Target, DUF6941 family protein from Micrococcus luteus: MENSSPQEPVLDYAFLAEYARVEGNSLTAVGASFTLLEVPSLPLSTTIYVAGRFRAPEHGDPFAVTVTAGKADDEAAISMSATFDPKTAMHPYRDRVGITFAVGLPVQLATTGLKQISILIDDQPARDLYFEVMGPDAAAE

Starting antibody Fv (heavy chain H: and light chain L:, each numbered sequentially; target residues are unprefixed): VH: EVHLLESGGNLVQPGGSLRLSCAASGFTFDNTFMSWVRQAPGKGLEWVSGVSGDDKYKDYADAVKGRFTITRDNSKNTLYLQMNSLRAEDTAIYYCAKIENSFGGHMPISWGQGTLVTVSS VL: DIQMTQSPSSLSASVGDRVTITCQASQDVYFQLAWYQQKPGKAPELRIYDADRLDTGVPSRFSGSGSGTDFTFTISSLQPEDIATYYCQQLRQIPYTFGPGTKVDIK

The two are predicted to dock like this:
């Protein structure tokens, strides 16, 4: 069979969650796949999770992942980075491995509106995730 | 191996100033959330302040807002706490702590040995 | 702020006993809870993170359980070197508040 898959890591899927952690080859997540965060007041310091799976060649080179939250003009930005090594993954299938991940991003939300979280693999954009922050007036409705 | 070493604790008078330092090694400092935690003699632990790896997000416990400033120098792998307008209730051992928010969804904390700040006349 | 409480405030037990300490949070912290051991005159040391995971090198007699607002720390067979004060800490929301501590002694 011809292997037309790239020999580079890719993001299989990702989602936002109120909490997430990796358990073996699976995820435990609470409030998964949210796109709306209602807050009682601003500013609010909280932790937002990004969870998902990378796919990489089974014997491929280590790769770097960066997850960035925040906009420069509205709130403090934060970046989290790690290096993943496909050779340490325990669950291969079809010449590739899946690497399940969950990262908690401590953020300070200063304003309402659309917020963005970006995922980069080896400094290349892989995914943008979005959520809306709604403040106390909206929550009163 | 993670290593955190606090320094700069001293005896100071009320209203004085002091700067604490924490030298870090054994991990990628510039992407790690760092905190200061204190413990008054015979008392429990109190979170004081935290700062994101890129130095853009900072926050403080209410008791120290406006008097303490957390900073970091990522080129020197060093965390700082500038303490101004010191009060007797700031007397404590101050610990440097890192929050390890790995991509496994857990947040292990590593601690330094602490440095003693005494505020008295 | 999320308030943390612990029970009991102190206890005495014999070598080999099972020791259980509880921690409660005033709000849901999911699994974002750590347990620390502080021996007299020493800095705190992490034992359990993310509610139920042992830190590297921690003896298997230590364990944690719970989620949400109710958490338990257990020493299955108390040893002399386990004399310490134990603290829980929530890491859900700044300020990352601690419980008041539980002092563990040997009879």
């Amino acid at each position: 069979m011809e292997n037309s898959s790239p020999q580079e890591p890719v993001l299989d899927y990702a989602f936002l969650a109120e909490y997430a952690r990796v358990e073996g080859n699976s995820l435990t997540a609470v409030g998964a796949s949210f796109t709306l965060l209602e807050v009682p007041s601003l500013p609010l310091s909280t932790t937002i999770y990004v969870a998902g799976r990378f796919r990489a060649p089974e014997h491929g080179d280590p790769f770097a992942v960066t997850v960035t939250a925040g906009k420069a003009d509205d709130e403090a930005a934060i970046s989290m980075s790690a290096t993943f090594d496909p050779k340490t993954a325990m669950h291969p299938y079809r010449d590739r491995v899946g690497i399940t991940f969950a990262v908690g991003l401590p953020v300070q939300l200063a304003t309402t509106g659309l917020k963005q979280i970006s995922i980069l693999i080896d400094d290349q954009p892989a995914r943008d995730l979005y959520f809306e922050v709604m403040g106390p007036d909206a929550a009163a409705e | 191996e993670v290593h955190l070493l606090e320094s700069g604790g001293n005896l100071v008078q009320p209203g004085g100033s002091l700067r604490l330092s924490c030298a870090a090694s054994g991990f990628t400092f510039d992407n790690t959330f760092m905190s200061w935690v204190r413990q008054a003699p015979g008392k429990g632990l109190e979170w004081v302040s935290g700062v994101s790896g890129d130095d853009k997000y900072k926050d403080y416990a209410d008791a120290v807002k406006g008097r303490f400033t957390i900073t970091r120098d990522n080129s020197k792998n060093t965390l700082y706490l500038q303490m101004n307008s010191l009060r007797a209730e700031d007397t404590a051992i101050y610990y440097c702590a890192k929050i390890e928010n790995s991509f496994g969804g857990h947040m292990p904390i590593s601690w330094g040995q602490g440095t003693l700040v005494t505020v008295s006349s | 702020d999320i308030q943390m409480t612990q029970s009991p405030s102190s206890l005495s037990a014999s070598v080999g006993d099972r020791v259980t300490i509880t921690c409660q949070a005033s709000q849901d912290v999911y699994f974002q809870l750590a347990w620390y051991q502080q021996k007299p005159g020493k800095a705190p040391e992490l034992r359990i993170y993310d509610a139920d995971r042992l830190d590297t090198g921690v003896p298997s007699r230590f364990s944690g359980s719970g989620s949400g607002t109710d958490f338990t720390f257990t020493i299955s067979s108390l040893q002399p070197e386990d004399i310490a004060t134990y603290y829980c800490q929530q890491l859900r929301q700044i300020p990352y508040t601690f419980g008041p501590g539980t002092k563990v002694d040997i009879k």

All structures and effects described here were predicted, and none was measured.

## Design 1

H:G53E replaced a CDR-H2 glycine without stable contacts, and L:F31Y a CDR-L1 ring lying against Tyr19 and Arg21. Predicted binding surpassed that of the starting antibody, making this the current lead. H:Glu53 lay against Ser79 and hydrogen-bonded to its backbone, while L:Tyr31 touched Tyr19 and Val30. Reaching Ser79 may have helped, but neither swap was isolated.

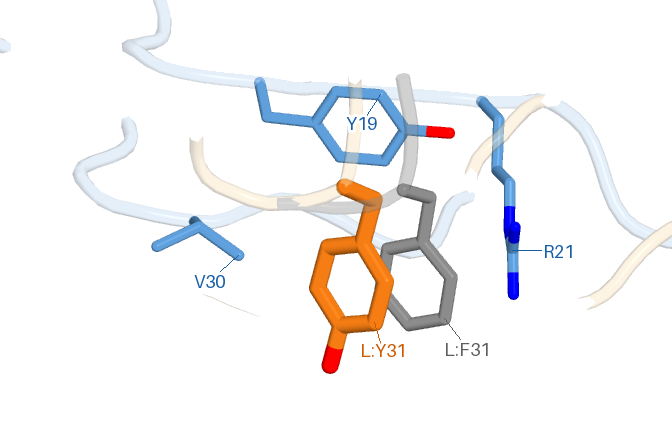
L:F31Y near Tyr19, Arg21 and Val30, with the old side chain gray, the new one orange and the target blue. Throughout, dashed lines are the polar contacts of just the one model drawn; some don't hold up in repeat predictions, and the text doesn't count them.

## Design 2

H:E53Y altered the Ser79 contact. H:F103Y changed a CDR-H3 ring nestled among Val67, Met80, Ser81, Ala82, Phe84, Phe101 and Val103. In silico, the pair looked like a downgrade. H:Tyr53 lacked the Ser79 hydrogen bond, and H:Tyr103 bonded to the Ala82 backbone but left Val67, Met80 and Ser81. A hydroxyl may suit this largely nonpolar pocket poorly.

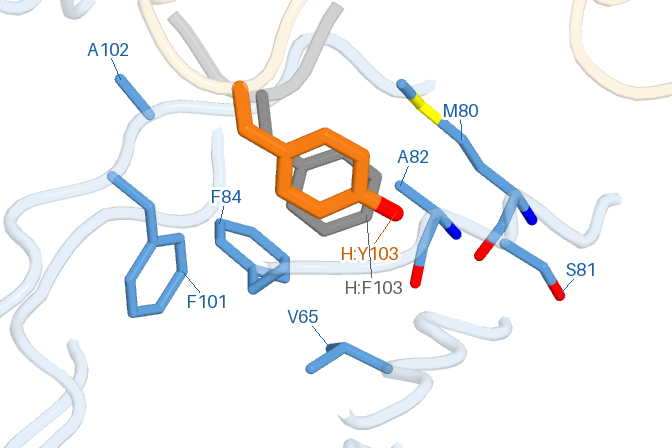
H:F103Y among Met80, Ala82, Phe84 and Phe101.

## Design 3

H:N31D in CDR-H1 and H:G105S in CDR-H3 replaced residues hydrogen-bonded to the backbones of Ser81 and Ala102, respectively. Modeling suggested that the binder lost affinity. Neither replacement held a contact, and backbone bonds from H:Phe103 to Ala102 and H:Gly104 to Val22 disappeared. Aspartate lacks asparagine's side-chain donor, and serine may have disturbed the loop.

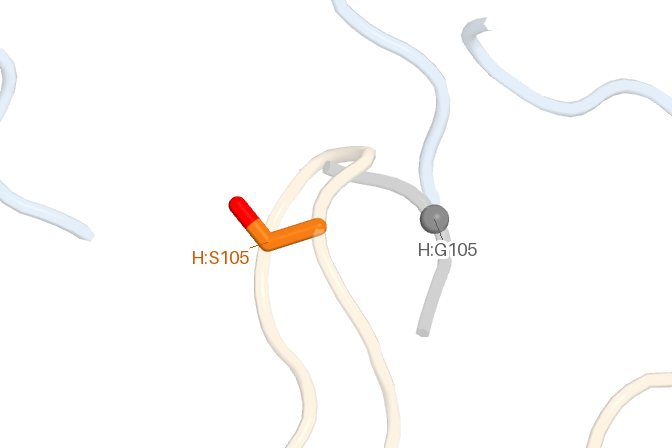
H:G105S, with the old binder overlaid on the new pose and no target residue near enough to draw.

## Design 4

H:G105W alone replaced the glycine paired with the Ala102 backbone. Computed binding trailed that of the current lead. The tryptophan found no lasting partner, and both it and H:Phe103 lacked the bond to Ala102. The loop probably needed glycine's small size or backbone flexibility here.

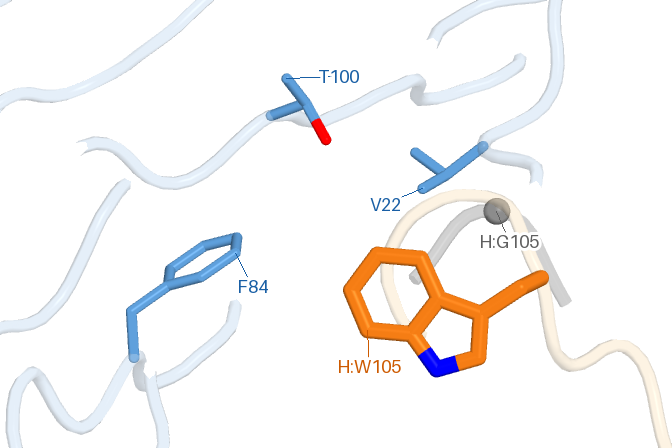
H:G105W near Val22, Phe84 and Thr100, with the old binder overlaid on the new pose.

## Design 5

L:D50E and L:D52N changed CDR-L2, where L:Asp50 touched Tyr19 and hydrogen-bonded to it and Arg21, and L:Asp52 formed a salt bridge with Arg21. The computational check pointed to a downgrade. L:Glu50 kept the hydrogen bonds but no longer packed against Tyr19, and neutral L:Asn52 offered Arg21 only a hydrogen bond. Either loss could have contributed.

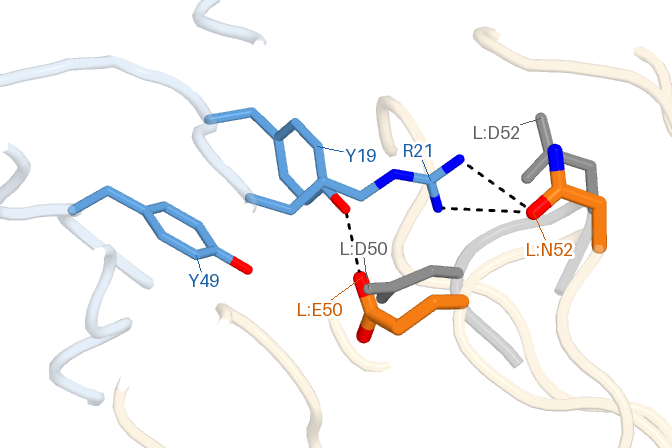
L:D50E and L:D52N beside Tyr19, Arg21 and Tyr49.

## Design 6

H:F103W enlarged the pocket-filling ring. L:Y30L replaced a CDR-L1 tyrosine that hydrogen-bonded to Glu18 and touched Tyr19 and Val30. The binder was modeled to lose affinity. H:Trp103 kept the pocket contacts and added Val65, whereas L:Leu30 lost Val30 and, having no hydroxyl, the Glu18 bond. Light-chain bonds to Thr47 also vanished. The contacts implicated the leucine more, without clearing the tryptophan.

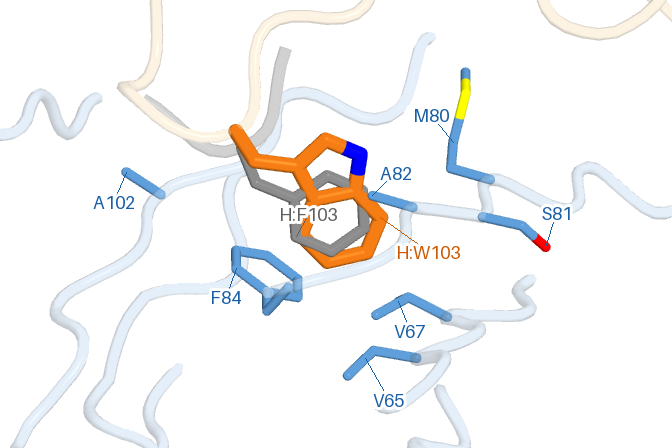
H:F103W among Val65, Val67, Met80 and Phe84.

## Design 7

H:F33R replaced a CDR-H1 ring that grazed Pro106, while H:F103Y again changed the pocket residue. Predicted binding fell far behind that of the current lead. H:Arg33 lay against Pro106, but H:Tyr103 had left the pocket and only brushed Met80. Losing this anchor probably mattered, although tyrosine had stayed in the pocket in design 2, so arginine may have shared responsibility.

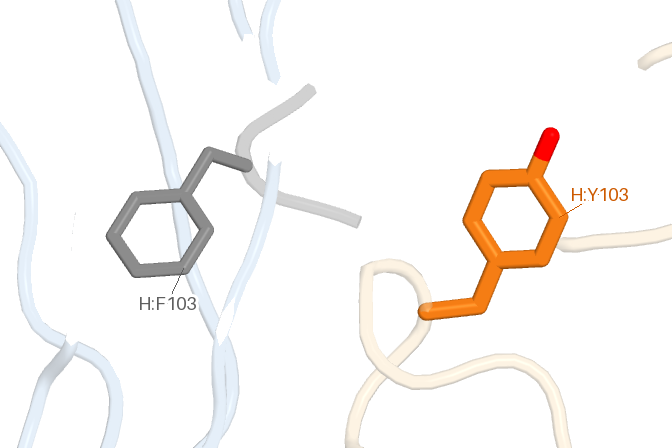
H:F103Y, with the old binder overlaid on the new pose and no target residue within drawing range.

## Design 8

H:Y57Q replaced a CDR-H2 tyrosine that hydrogen-bonded to Ser45 and touched Ile78 and Gln108. H:G104E changed a CDR-H3 glycine whose backbone paired with Val22 and Ala102. In silico, this looked like an upgrade, and it became the current lead. H:Gln57 bonded to the backbones of Pro106 and Gln108, as suits an amide beside a strand. H:Glu104 kept the backbone pairing and added packing against Val22. Either swap could have supplied the gain.

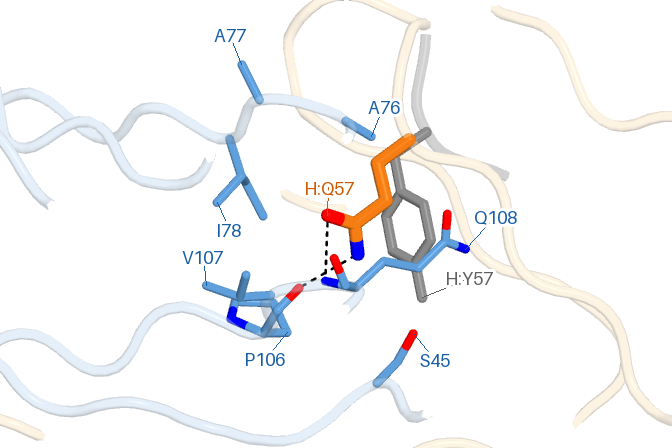
H:Y57Q near Ser45, Ile78, Pro106 and Gln108.

## Design 9

H:N101I replaced a CDR-H3 asparagine hydrogen-bonded to the backbone of target Gly104. Modeling suggested that the binder gained affinity, and the swap joined the current lead. Isoleucine rested against Met80 and Pro106, and H:Phe33 also reached Met80. Covering this nonpolar patch apparently outweighed the lost hydrogen bond.

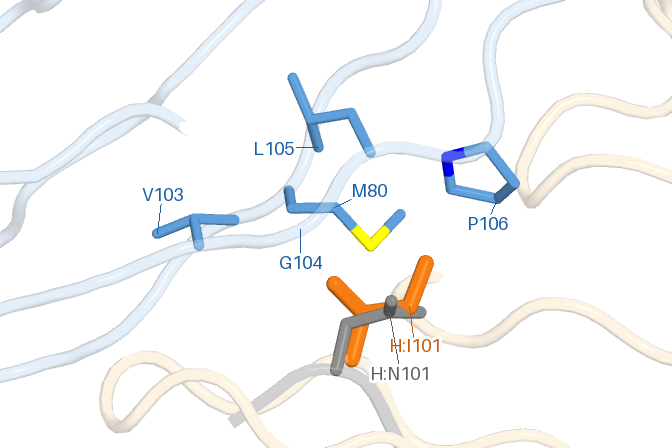
H:N101I beside Met80, Gly104 and Pro106.

## Design 10

H:E53D shortened a residue spanning Ile78, Ser79 and Met80, and L:D52R reversed a charge paired with Arg21. Predicted binding resembled that of the current lead, which was kept. H:Asp53 lost Ile78 but preserved the Ser79 backbone bond. L:Arg52 sat near the like-charged Arg21 but formed a salt bridge with Glu23, perhaps offsetting the repulsion.

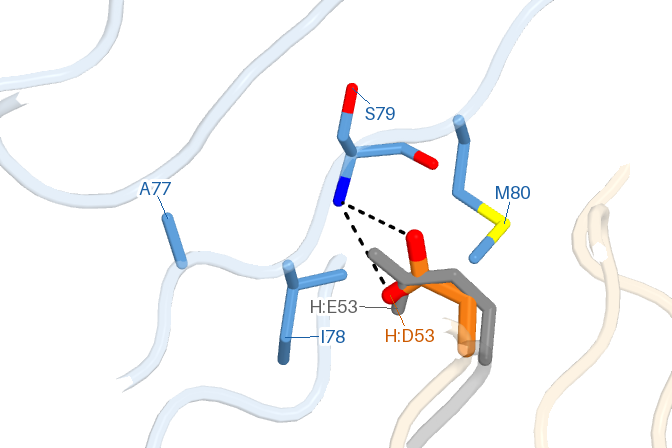
H:E53D near Ile78, Ser79 and Met80.

## Design 11

H:N31D and H:G105N revisited the residues bonded to Ser81 and Ala102. Computation indicated a downgrade. H:Asp31 lost Ser81 and merely grazed Met80. H:Asn105 kept the Ala102 bond and reached Tyr19, Ala20 and Arg21, but neighboring H:Glu104 let go of Val22. The added contacts apparently did not repay these losses.

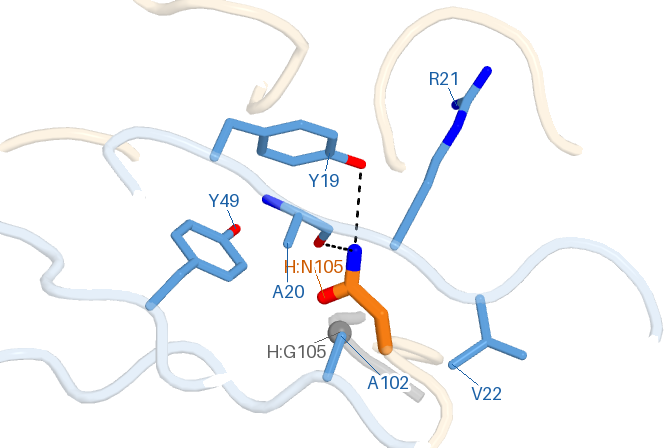
H:G105N among Tyr19, Ala20, Arg21 and Ala102.

## Design 12

H:K58R changed a CDR-H2 residue bonded through its backbone to Gln108. L:R53G removed a CDR-L2 side chain that lay against Arg21 and paired with Glu23. Modeled affinity was retained, and the current lead stood. H:Arg58 kept the backbone bond, while L:Gly53 held no contact. Relief of repulsion from Arg21 may have balanced the lost interactions.

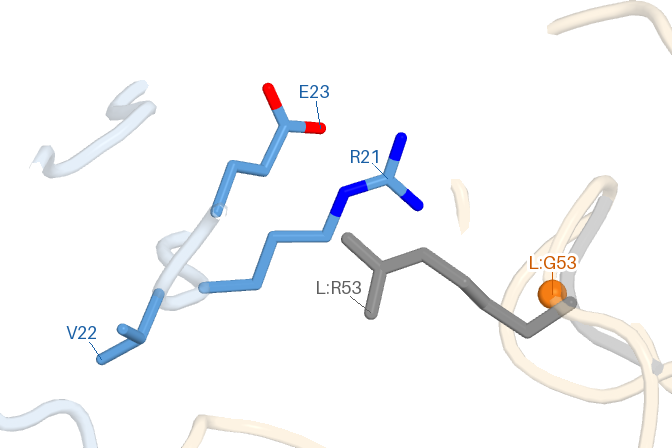
L:R53G near Arg21, Val22 and Glu23.

## Design 13

H:Q57G removed the amide bonded to Pro106 and Gln108, and H:G105H replaced the glycine paired with Ala102. Computed binding trailed that of the current lead by a wide margin. Neither new residue engaged the target, and backbone bonds from H:Phe103 to Ala102 and H:Glu104 to Val22 broke. Weakening both CDR-H2 and CDR-H3 plausibly explained the size of the drop.

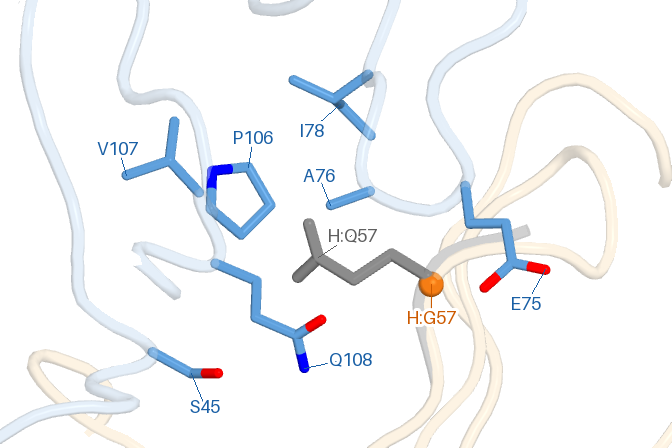
H:Q57G near Ile78, Pro106 and Gln108.

## Design 14

L:Y31W enlarged the ring then resting on Tyr19 and Arg21. In silico, it looked like a wash and was not carried forward. Tryptophan kept those partners and added Thr28 and Val30. The site evidently had room, but the contacts did not explain why wider coverage brought no gain.

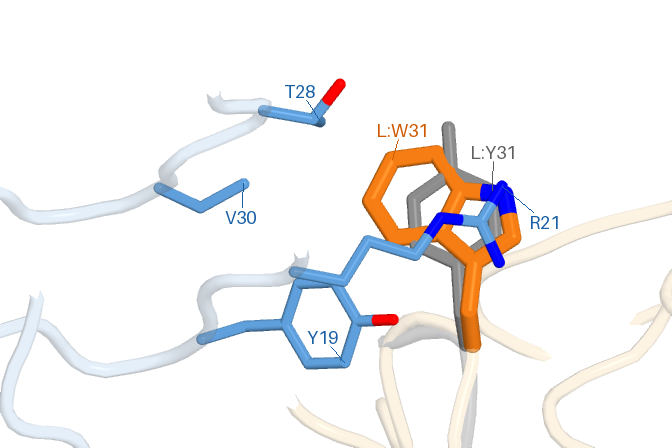
L:Y31W among Tyr19, Arg21, Thr28 and Val30.

## Design 15

L:R53K changed the arginine touching Arg21 and Glu23, and L:L91T a CDR-L3 leucine whose backbone bonded to Thr47. Modeling suggested unchanged affinity, leaving the current lead in place. L:Lys53 stayed against Arg21 without the Glu23 salt bridge, and L:Thr91 only skimmed Thr47. Neither lost interaction seemed essential.

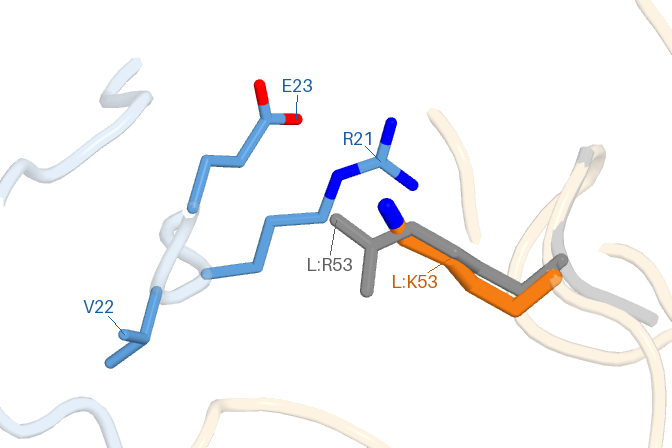
L:R53K beside Arg21, Val22 and Glu23.

## Design 16

H:G105M replaced the glycine bonded to Ala102, and L:D50F an aspartate that hydrogen-bonded to Tyr19 and by now formed a salt bridge with Arg21. Predicted binding lay far below that of the current lead. H:Met105 made no sustained contact. L:Phe50 packed against Tyr19 and Arg21 but kept only its backbone bond. Losing the carboxylate may have compounded the cost of replacing glycine.

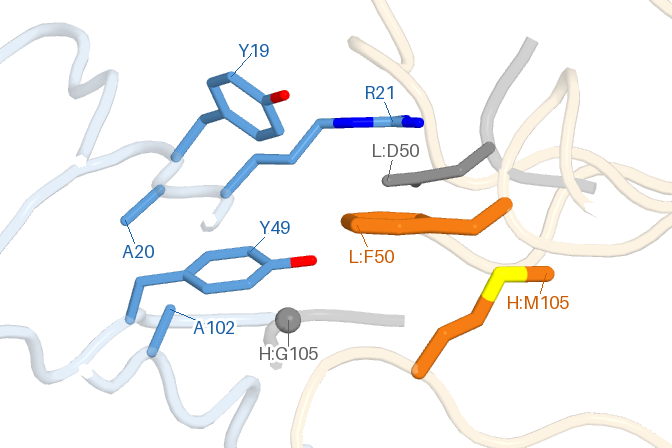
L:D50F and H:G105M near Tyr19, Arg21 and Ala102.

## Design 17

H:I101G removed the side chain covering Met80 and Pro106, and H:E104R reversed the charge beside Val22. The computational check showed a downgrade. H:Arg104 preserved the glutamate's contacts, whereas H:Gly101 scarcely reached Met80. Lost nonpolar packing was the likelier cause, consistent with design 9, although a charge effect was not excluded.

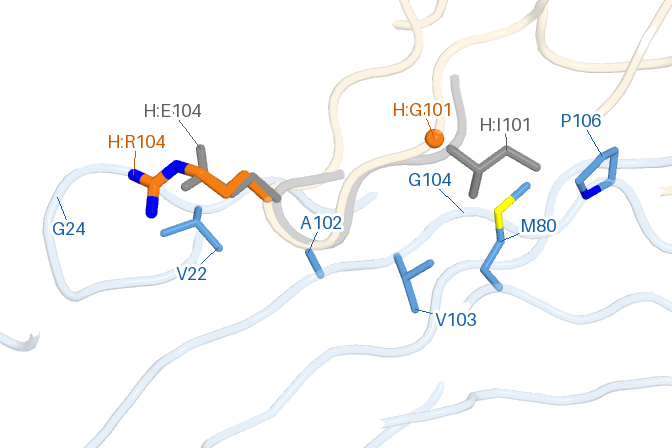
H:E104R and H:I101G near Val22, Met80, Ala102 and Pro106.

## Final design and target preferences

Design 9 was the best overall, carrying H:G53E, H:Y57Q, H:N101I, H:G104E and L:F31Y. It was predicted to bind far better than the starting antibody, with a confidently modeled interface.

Final sequence: VH: EVHLLESGGNLVQPGGSLRLSCAASGFTFDNTFMSWVRQAPGKGLEWVSGVSEDDKQKDYADAVKGRFTITRDNSKNTLYLQMNSLRAEDTAIYYCAKIEISFEGHMPISWGQGTLVTVSS VL: DIQMTQSPSSLSASVGDRVTITCQASQDVYYQLAWYQQKPGKAPELRIYDADRLDTGVPSRFSGSGSGTDFTFTISSLQPEDIATYYCQQLRQIPYTFGPGTKVDIK

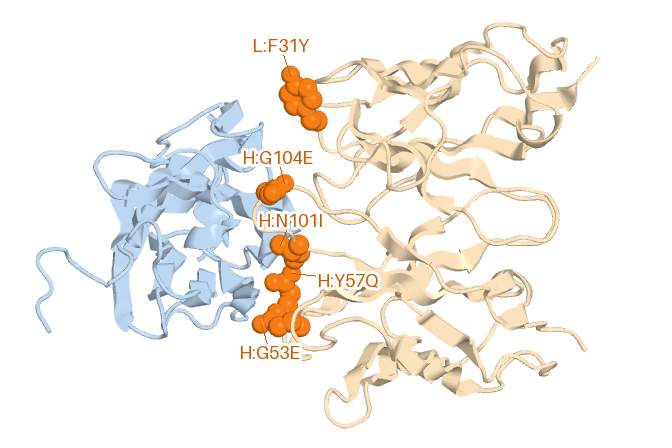
The final complex, with the target pale blue, the binder pale orange and side chains differing from the start as orange spheres.

The predictions favored a CDR-H3 whose backbone paired with Val22 and Ala102. This went with phenylalanine at H:103 in the nonpolar pocket, glycine at H:105 and isoleucine at H:101 over Met80 and Pro106, the only gain traced to a single swap. H:104 accommodated long side chains without losing its backbone bonds.

Around this core, the favored designs offered polar groups to target backbone: asparagine at H:31 for Ser81, an acidic residue at H:53 for Ser79, and glutamine at H:57 for Pro106 and Gln108. The light chain covered Glu18, Tyr19 and Arg21 with tyrosine at L:30, an aromatic ring at L:31 and aspartate at L:50, while L:53 was permissive.

Replacing H:Gly105 was the clearest thing to avoid, since every design that did so was predicted to bind less well. Tyrosine or tryptophan at H:103, aspartate at H:31, glycine at H:57 or H:101, and changes at L:30 or L:50 also accompanied predicted losses, though always alongside a second swap.